Reshaping a minibinder against mouse pregnancy-specific glycoprotein 22

The starting design was a 76-residue minibinder modelled against the Ig-like V-type domain of mouse pregnancy-specific glycoprotein 22. Every structure and outcome here was computed, and none was measured.

Target sequence: PVPPHAAEGERVLLQVHNLPEDVQTFLWYKGVYSTQSFKITEYSIVTESLINGYAHSGREILFINGSLLLQDVTEKDSGFYTLVTIDSNVKVETAHVQVNV

Starting design: MAEYEFKDVKSLDEMLEKIREFLRENGLNESDFSYLINVDEDESDPDEPGIYEVALYHRDPETGEYETIRFRFVIN

Predicted structure:
Amino acid sequence: PVPPHAAEGERVLLQVHNLPEDVQTFLWYKGVYSTQSFKITEYSIVTESLINGYAHSGREILFINGSLLLQDVTEKDSGFYTLVTIDSNVKVETAHVQVNV
Amino acid sequence: MAEYEFKDVKSLDEMLEKIREFLRENGLNESDFSYLINVDEDESDPDEPGIYEVALYHRDPETGEYETIRFRFVIN
Repeated sequence: PVPPHAAEGERVLLQVHNLPEDVQTFLWYKGVYSTQSFKITEYSIVTESLINGYAHSGREILFINGSLLLQDVTEKDSGFYTLVTIDSNVKVETAHVQVNV
Repeated sequence: MAEYEFKDVKSLDEMLEKIREFLRENGLNESDFSYLINVDEDESDPDEPGIYEVALYHRDPETGEYETIRFRFVIN
């Protein structure tokens, strides 16, 4: 995967192209670990509930296909982001995306 | 269903500005809401024309209380 690049003050789209149709939950984390303190946001497709985590900065916008848009980025936004998906069989998949500001 | 509809919007940035204006006019703080964008077709391209449905969720992790404001934008 090609990491996104952005200048400060621009927006960065962490794009998800092939979210499986049976995904029931997706979560985004800042960094490579999926611990509670790094959670940015969590969305349940089944219950239609959106929950922001402690790492949510107020500059993130979630798309229903799982993509995450970061607005007005600064160099503090650089680094890895982790997407976790849980499907209908409770199968967990993890993907990492690197952002360079 | 969308509660508010906007037509002739030229970009995602304009869409977001209209939402911010709505919140300001109603005394609401943008930082209290989380955005979920639904767009048909090739959904994750923020510069594509299309019909964008935006749901704003109240950001309250403690109470389980959800306030949702739904918008529909026609971007062309």

The binder's second strand lay alongside a target strand, with Y35 and I37 making backbone hydrogen bonds to target L62 and I64. Side chains from S34 through N38 covered target Y43, L50 and I61 through I64. From the first helix, D13 formed a salt bridge with target R11, while the loop from E43 to D47 reached target R11, L13, Q15 and N65.

1. L16M in the first helix, with Y35A and N38F in the second strand, was disfavored by the calculation. L16 and Y35 had rested on target I61, and N38 on target I64. The mutant could not be placed reliably, leaving the cause unclear.

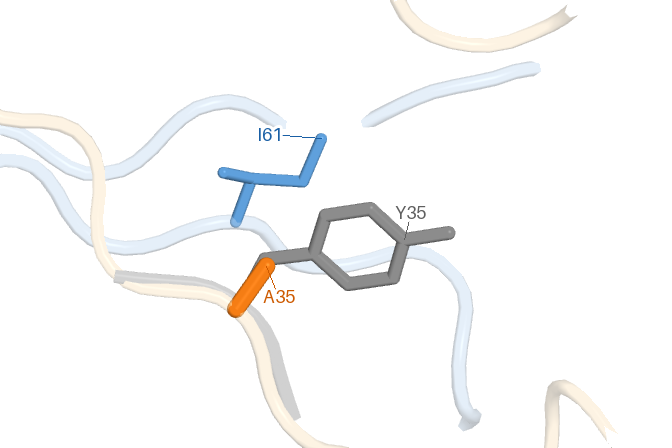
Y35A beside target I61, with the old side chain gray, the new one orange and target residues blue. The close-ups each come from a single predicted structure, whose polar contacts are dashed; the text goes by what most predictions agree on, which may be fewer bonds.

2. The loop replacements A2L and P49S, with Y52K in the third strand, gave a poorer predicted binder. None of these positions touched the target consistently before or after, so the contacts did not explain the result.

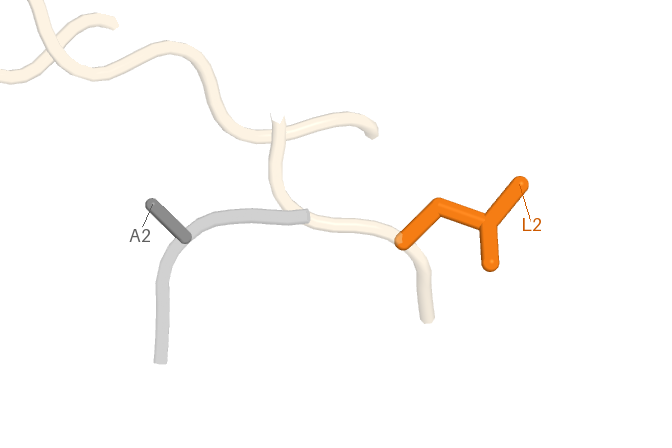
A2L, with the old binder laid onto the new pose and no target residue near enough to draw.

3. D13H, E43K and the third-strand replacement Y57V were expected to reduce affinity. H13 only grazed target R11, K43 made a backbone hydrogen bond to target Q15, and V57 still met target L50. Losing the helix's salt bridge may have mattered, although binder D45 formed another with R11.

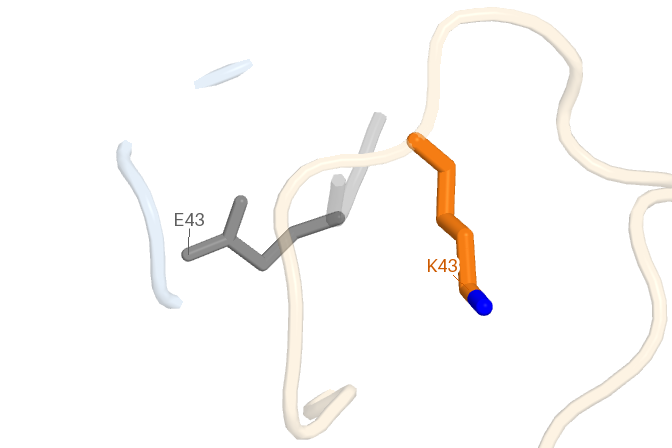
E43K, with the old binder laid onto the new pose and no target residue near enough to draw.

4. L16K, Y35R and the fourth-strand replacement Y66E were computed to be strongly unfavorable. No dependable pose emerged. Y66 had only brushed target S49, but L16 and Y35 had covered target I61, a hydrophobic side chain probably ill suited to two positively charged neighbors.

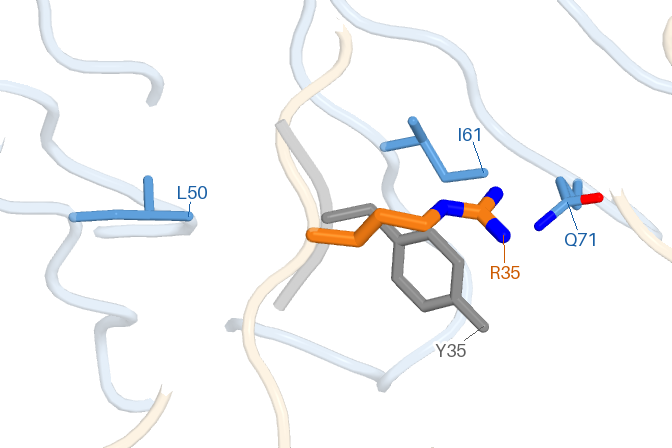
Y35R laid onto the earlier design's pose, near target L50, I61 and Q71.

5. L12F in the first helix, with S44E and Y57F, gave a better predicted binder, which became the current lead. L12 had hardly reached the target, whereas F12 packed against target F63 and L69, plausibly covering more hydrophobic surface. Position 44 traded hydrogen bonds for packing against target F63 and N65, and F57 stayed on target L50. Binder E43 also gained a hydrogen bond to target Q15, and binder R70 a salt bridge with target E48. No single replacement could be credited yet.

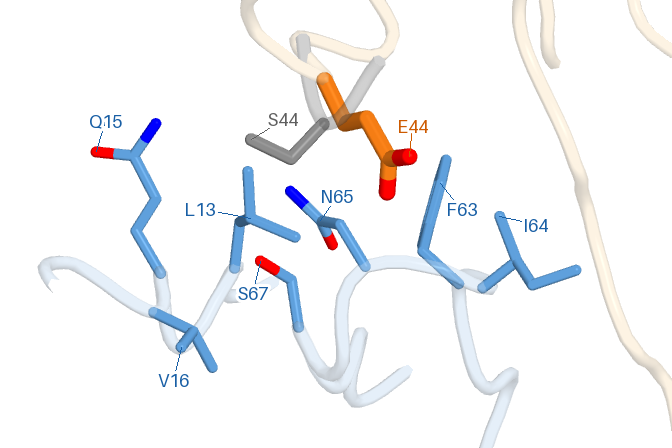
S44E among target residues including Q15, F63 and N65.

6. The loop replacements E43H, E44L and D47G left predicted affinity about the same and were not kept. The hydrogen bond to target Q15, the packing against target F63 and N65, and the loop's salt bridge with target R11 all faded, suggesting that these contacts were dispensable.

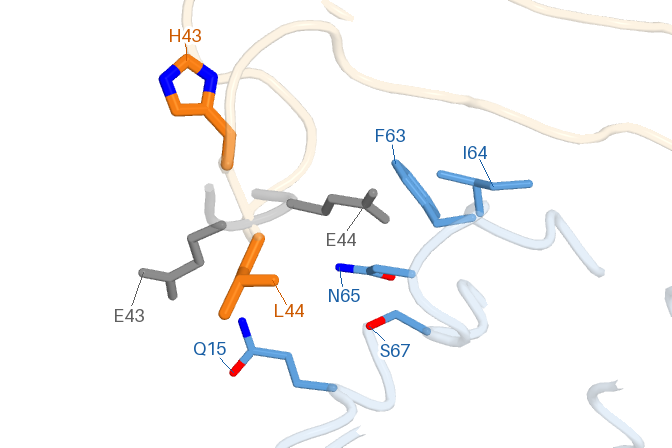
E44L and E43H near target Q15, F63 and N65.

7. I37S, N38F and D47Y were expected to reduce affinity sharply. I37 had covered target I61 and F63, N38 had met target I64, and D47 had paired with target R11. The mutant had no trustworthy pose, perhaps because small, polar serine could not fill the isoleucine's hydrophobic site.

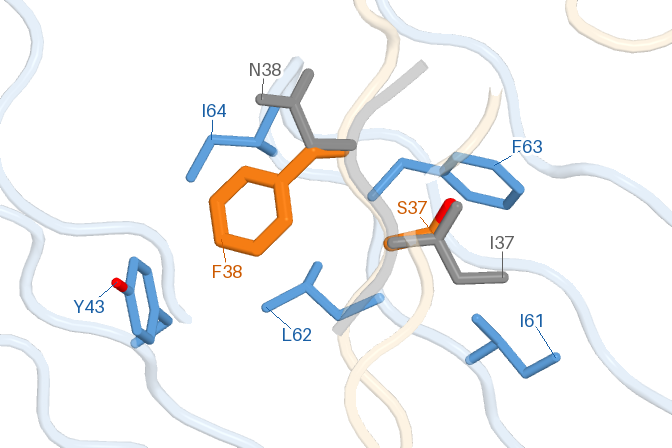
I37S and N38F near target I61, F63 and I64.

8. D13E, Y35A and E44D were disfavored by the calculation. E13 kept the salt bridge with target R11, and A35 still met target I61 and L62. However, binder L16 left target I61, and loop positions 43, 44 and 47 lost contacts. Since similar loop losses had been tolerated, thinner packing around I61 was a plausible cause.

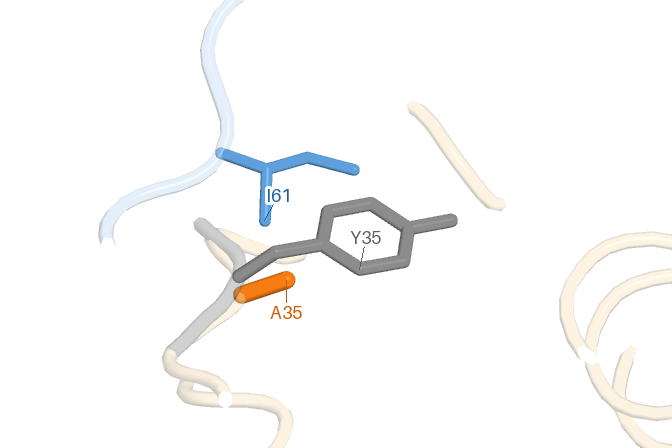
Y35A beside target I61.

9. F12E, I37M and the loop replacement D45N gave a much poorer predicted binder. Position 12 exchanged its packing against target F63 and L69 for a salt bridge with target R11, apparently a bad trade. M37 preserved the strand contacts, while N45 lost a faint touch on target L13 and the neighboring loop loosened.

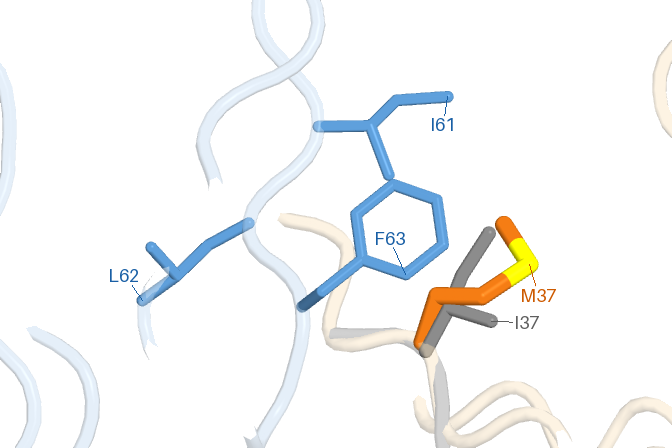
I37M beside target I61, L62 and F63.

10. R20K in the first helix, with I37M and E43D, was computed to be roughly neutral, and the lead stood. K20 lost a marginal contact with target Q71, while M37 and D43 kept their partners. Binder F12 and L16 slipped off target F63 and I61, respectively. Methionine's apparent acceptability here pointed toward F12E or D45N as the previous mutant's problem.

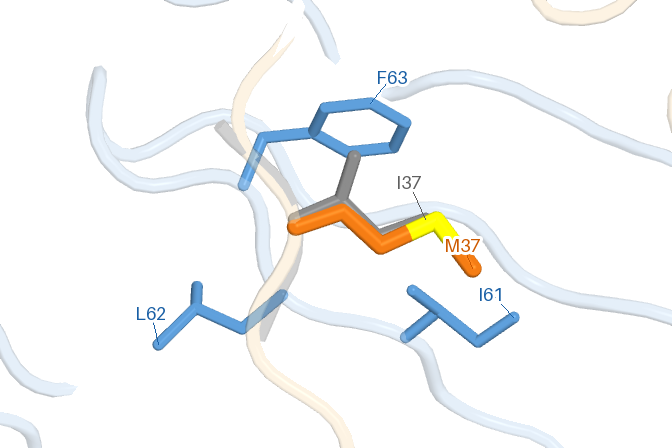
I37M with target I61, L62 and F63.

11. R20P, L36Q and E44I were strongly disfavored by the calculation. In the second strand, Q36 kept target Y43 and I64 but lost L62, while I44 lay against target L13 and F63. Polar glutamine probably suited its hydrophobic site poorly, and P20, away from the target, may have strained the helix.

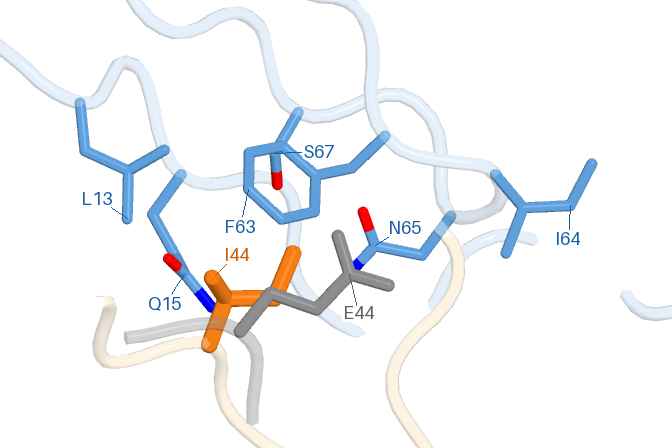
E44I near target L13, F63 and N65.

12. I37Y, E43T and P46Y were expected to reduce affinity. Y37 kept the backbone hydrogen bonds but lost target I61. T43 reached target F63, and Y46 both F63 and L69, while binder F12 and E44 came off F63. The added rings may have crowded that patch.

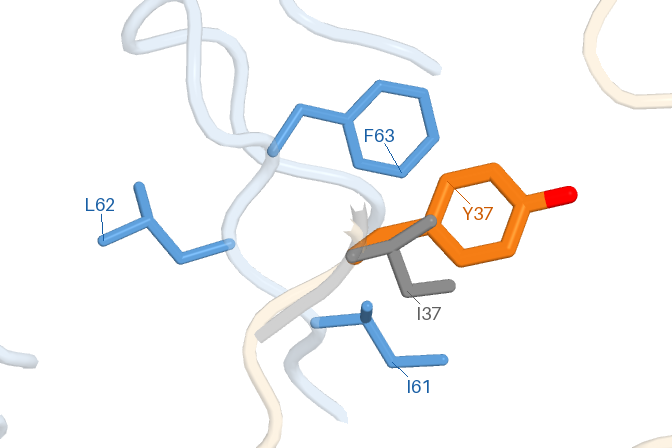
I37Y beside target I61, L62 and F63.

13. L36M, E44R and the fourth-strand replacement R70Y were computed to be very unfavorable. M36 added target F63 to its partners, but R44 only skimmed the target, and Y70 could not maintain the salt bridge with target E48. Losing that charge pair was one possible cause, though it was never tested alone.

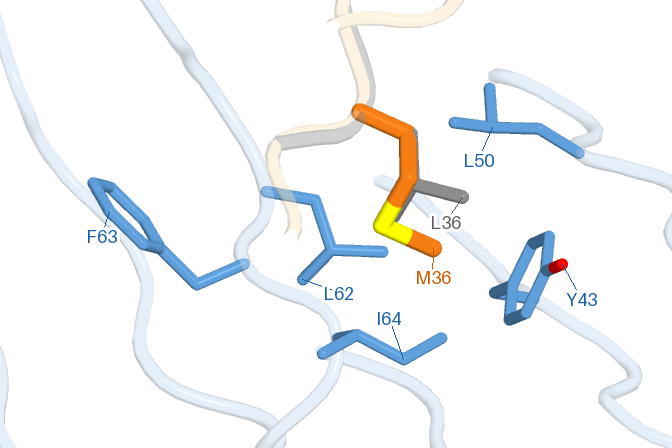
L36M among target Y43, L50, L62, F63 and I64.

14. Y35D, E43Y and E44S made a far poorer predicted binder. S44 took over hydrogen bonding to target Q15 as position 43 disengaged. D35 kept its backbone pairing but set a negative charge against target I61, probably a costly mismatch, and binder L16 lost its hold there.

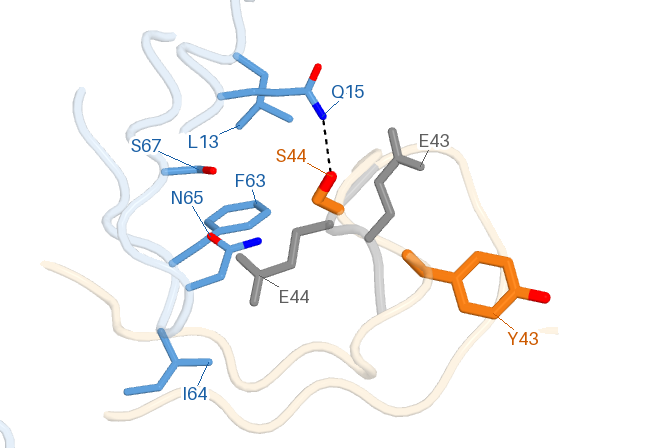
E44S and E43Y near target Q15, F63 and N65.

15. S34Y, I37Y and F57M were heavily disfavored by the calculation. S34 had hydrogen-bonded to target N52 and shared target L50 with F57. Two bulky tyrosines may have obstructed the strand pairing, but the pose was too uncertain to tell.

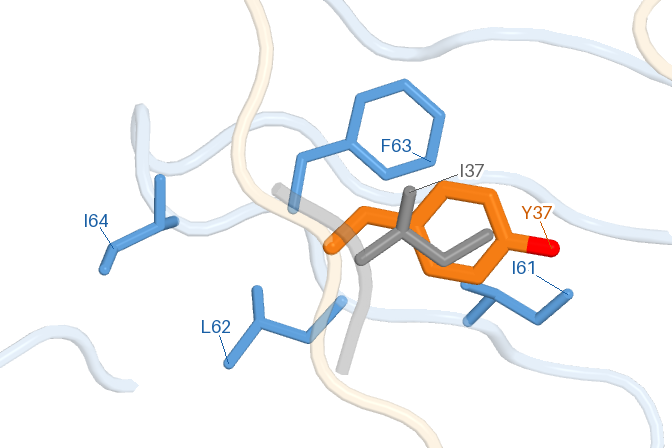
I37Y near target I61, L62, F63 and I64.

16. D13N, Y35L and N38H were expected to reduce affinity. The salt bridge with target R11 became a hydrogen bond, and L35 stayed on target I61 but lost its backbone bond to L62. Either change could have contributed, while H38 still met target I64.

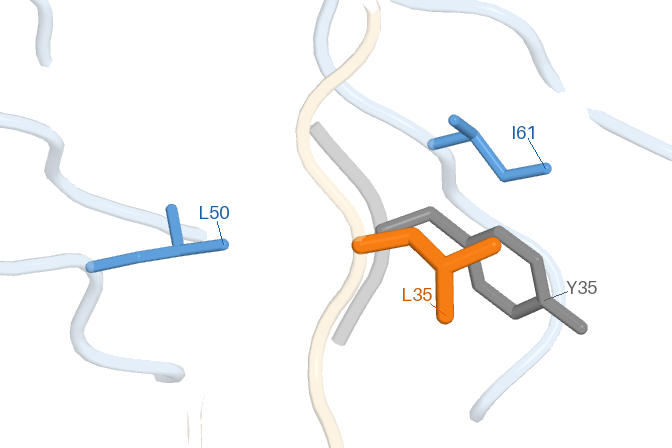
Y35L near target L50 and I61.

17. E43P, P46L and E48A, all in the binder's loop, were expected to enhance affinity and were carried forward as the current lead. P43 gave up the hydrogen bond to target Q15 and settled on target L13 and F63. L46 packed against target R11, F63 and L69, and A48 made no lasting contact. Broader hydrophobic coverage apparently outweighed the loss of binder E44's packing and D47's salt bridge.

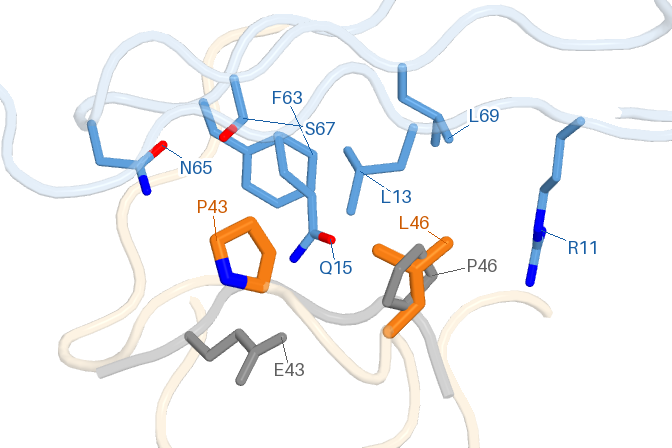
E43P and P46L near target R11, L13, F63 and L69.

18. F12L, with the loop replacements V39P and E44D, was computed to be unfavorable. F12 had covered target I61, F63 and L69, whereas L12 only grazed target R11 and L69. P39 remained on target F63 and position 44 had little to lose, making the missing ring the likeliest explanation.

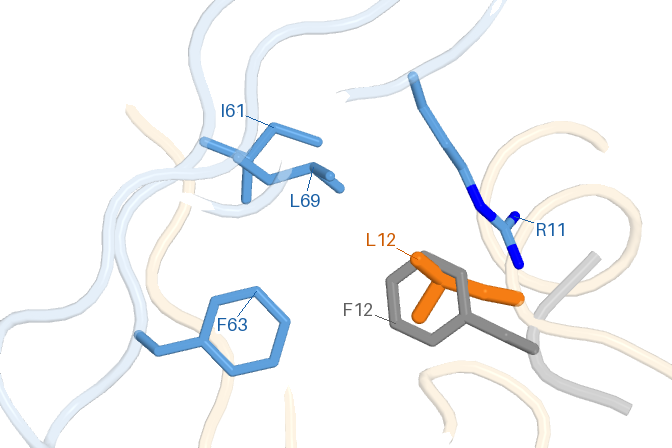
F12L near target R11, I61, F63 and L69.

19. F12L, P43E and F57Y, each restoring a starting residue, gave a much poorer predicted binder. E43 kept the proline's packing and added hydrogen bonds to target Q15, N65 and S67, and Y57 stayed on target L50. L12, however, left the hydrophobic patch for target R11. The extra polar contacts seemingly could not compensate.

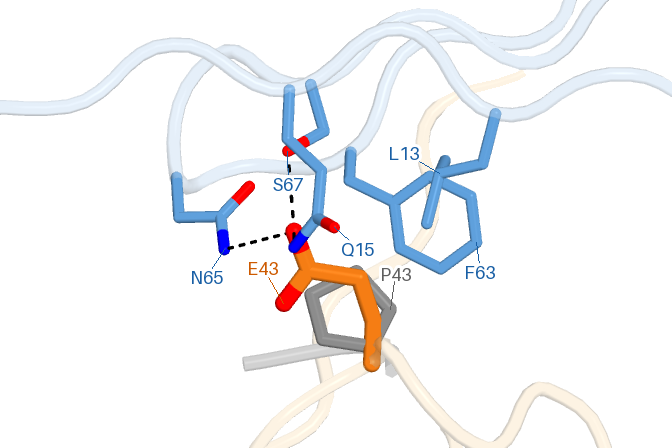
P43E among target L13, Q15, F63, N65 and S67.

The best design was mutant 17, carrying L12F, E43P, S44E, P46L, E48A and Y57F. It was a far better predicted binder than the start, with a confidently modelled interface.

Final design: MAEYEFKDVKSFDEMLEKIREFLRENGLNESDFSYLINVDEDPEDLDAPGIYEVALFHRDPETGEYETIRFRFVIN

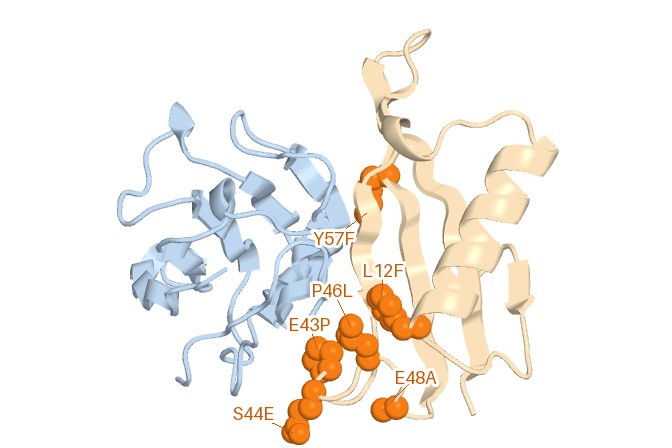
The final complex, with the target pale blue, the binder pale orange and the side chains that differ from the start as orange spheres.

The predictions favored a binder strand paired with target L62 and I64, carrying tyrosine at 35 and aliphatic side chains at 36 and 37, with methionine apparently tolerated at 37. They also favored hydrophobic cover over target L13, I61, F63 and L69, supplied by an aromatic ring at binder position 12 together with L16, V39, P43 and L46. Around this core, binder S34 and F57 met target L50, acidic D13 paired with target R11, and basic R70 with target E48.

Because replacements came in groups, the warnings were inferences. The calculation disfavored mutants that shrank or charged binder positions 12 and 35, put polar residues at 36 or 37, placed tyrosine at 37 or proline in the helix, or removed the salt bridges at 13 and 70. In the loop, it appeared to value hydrophobic packing above extra hydrogen bonds.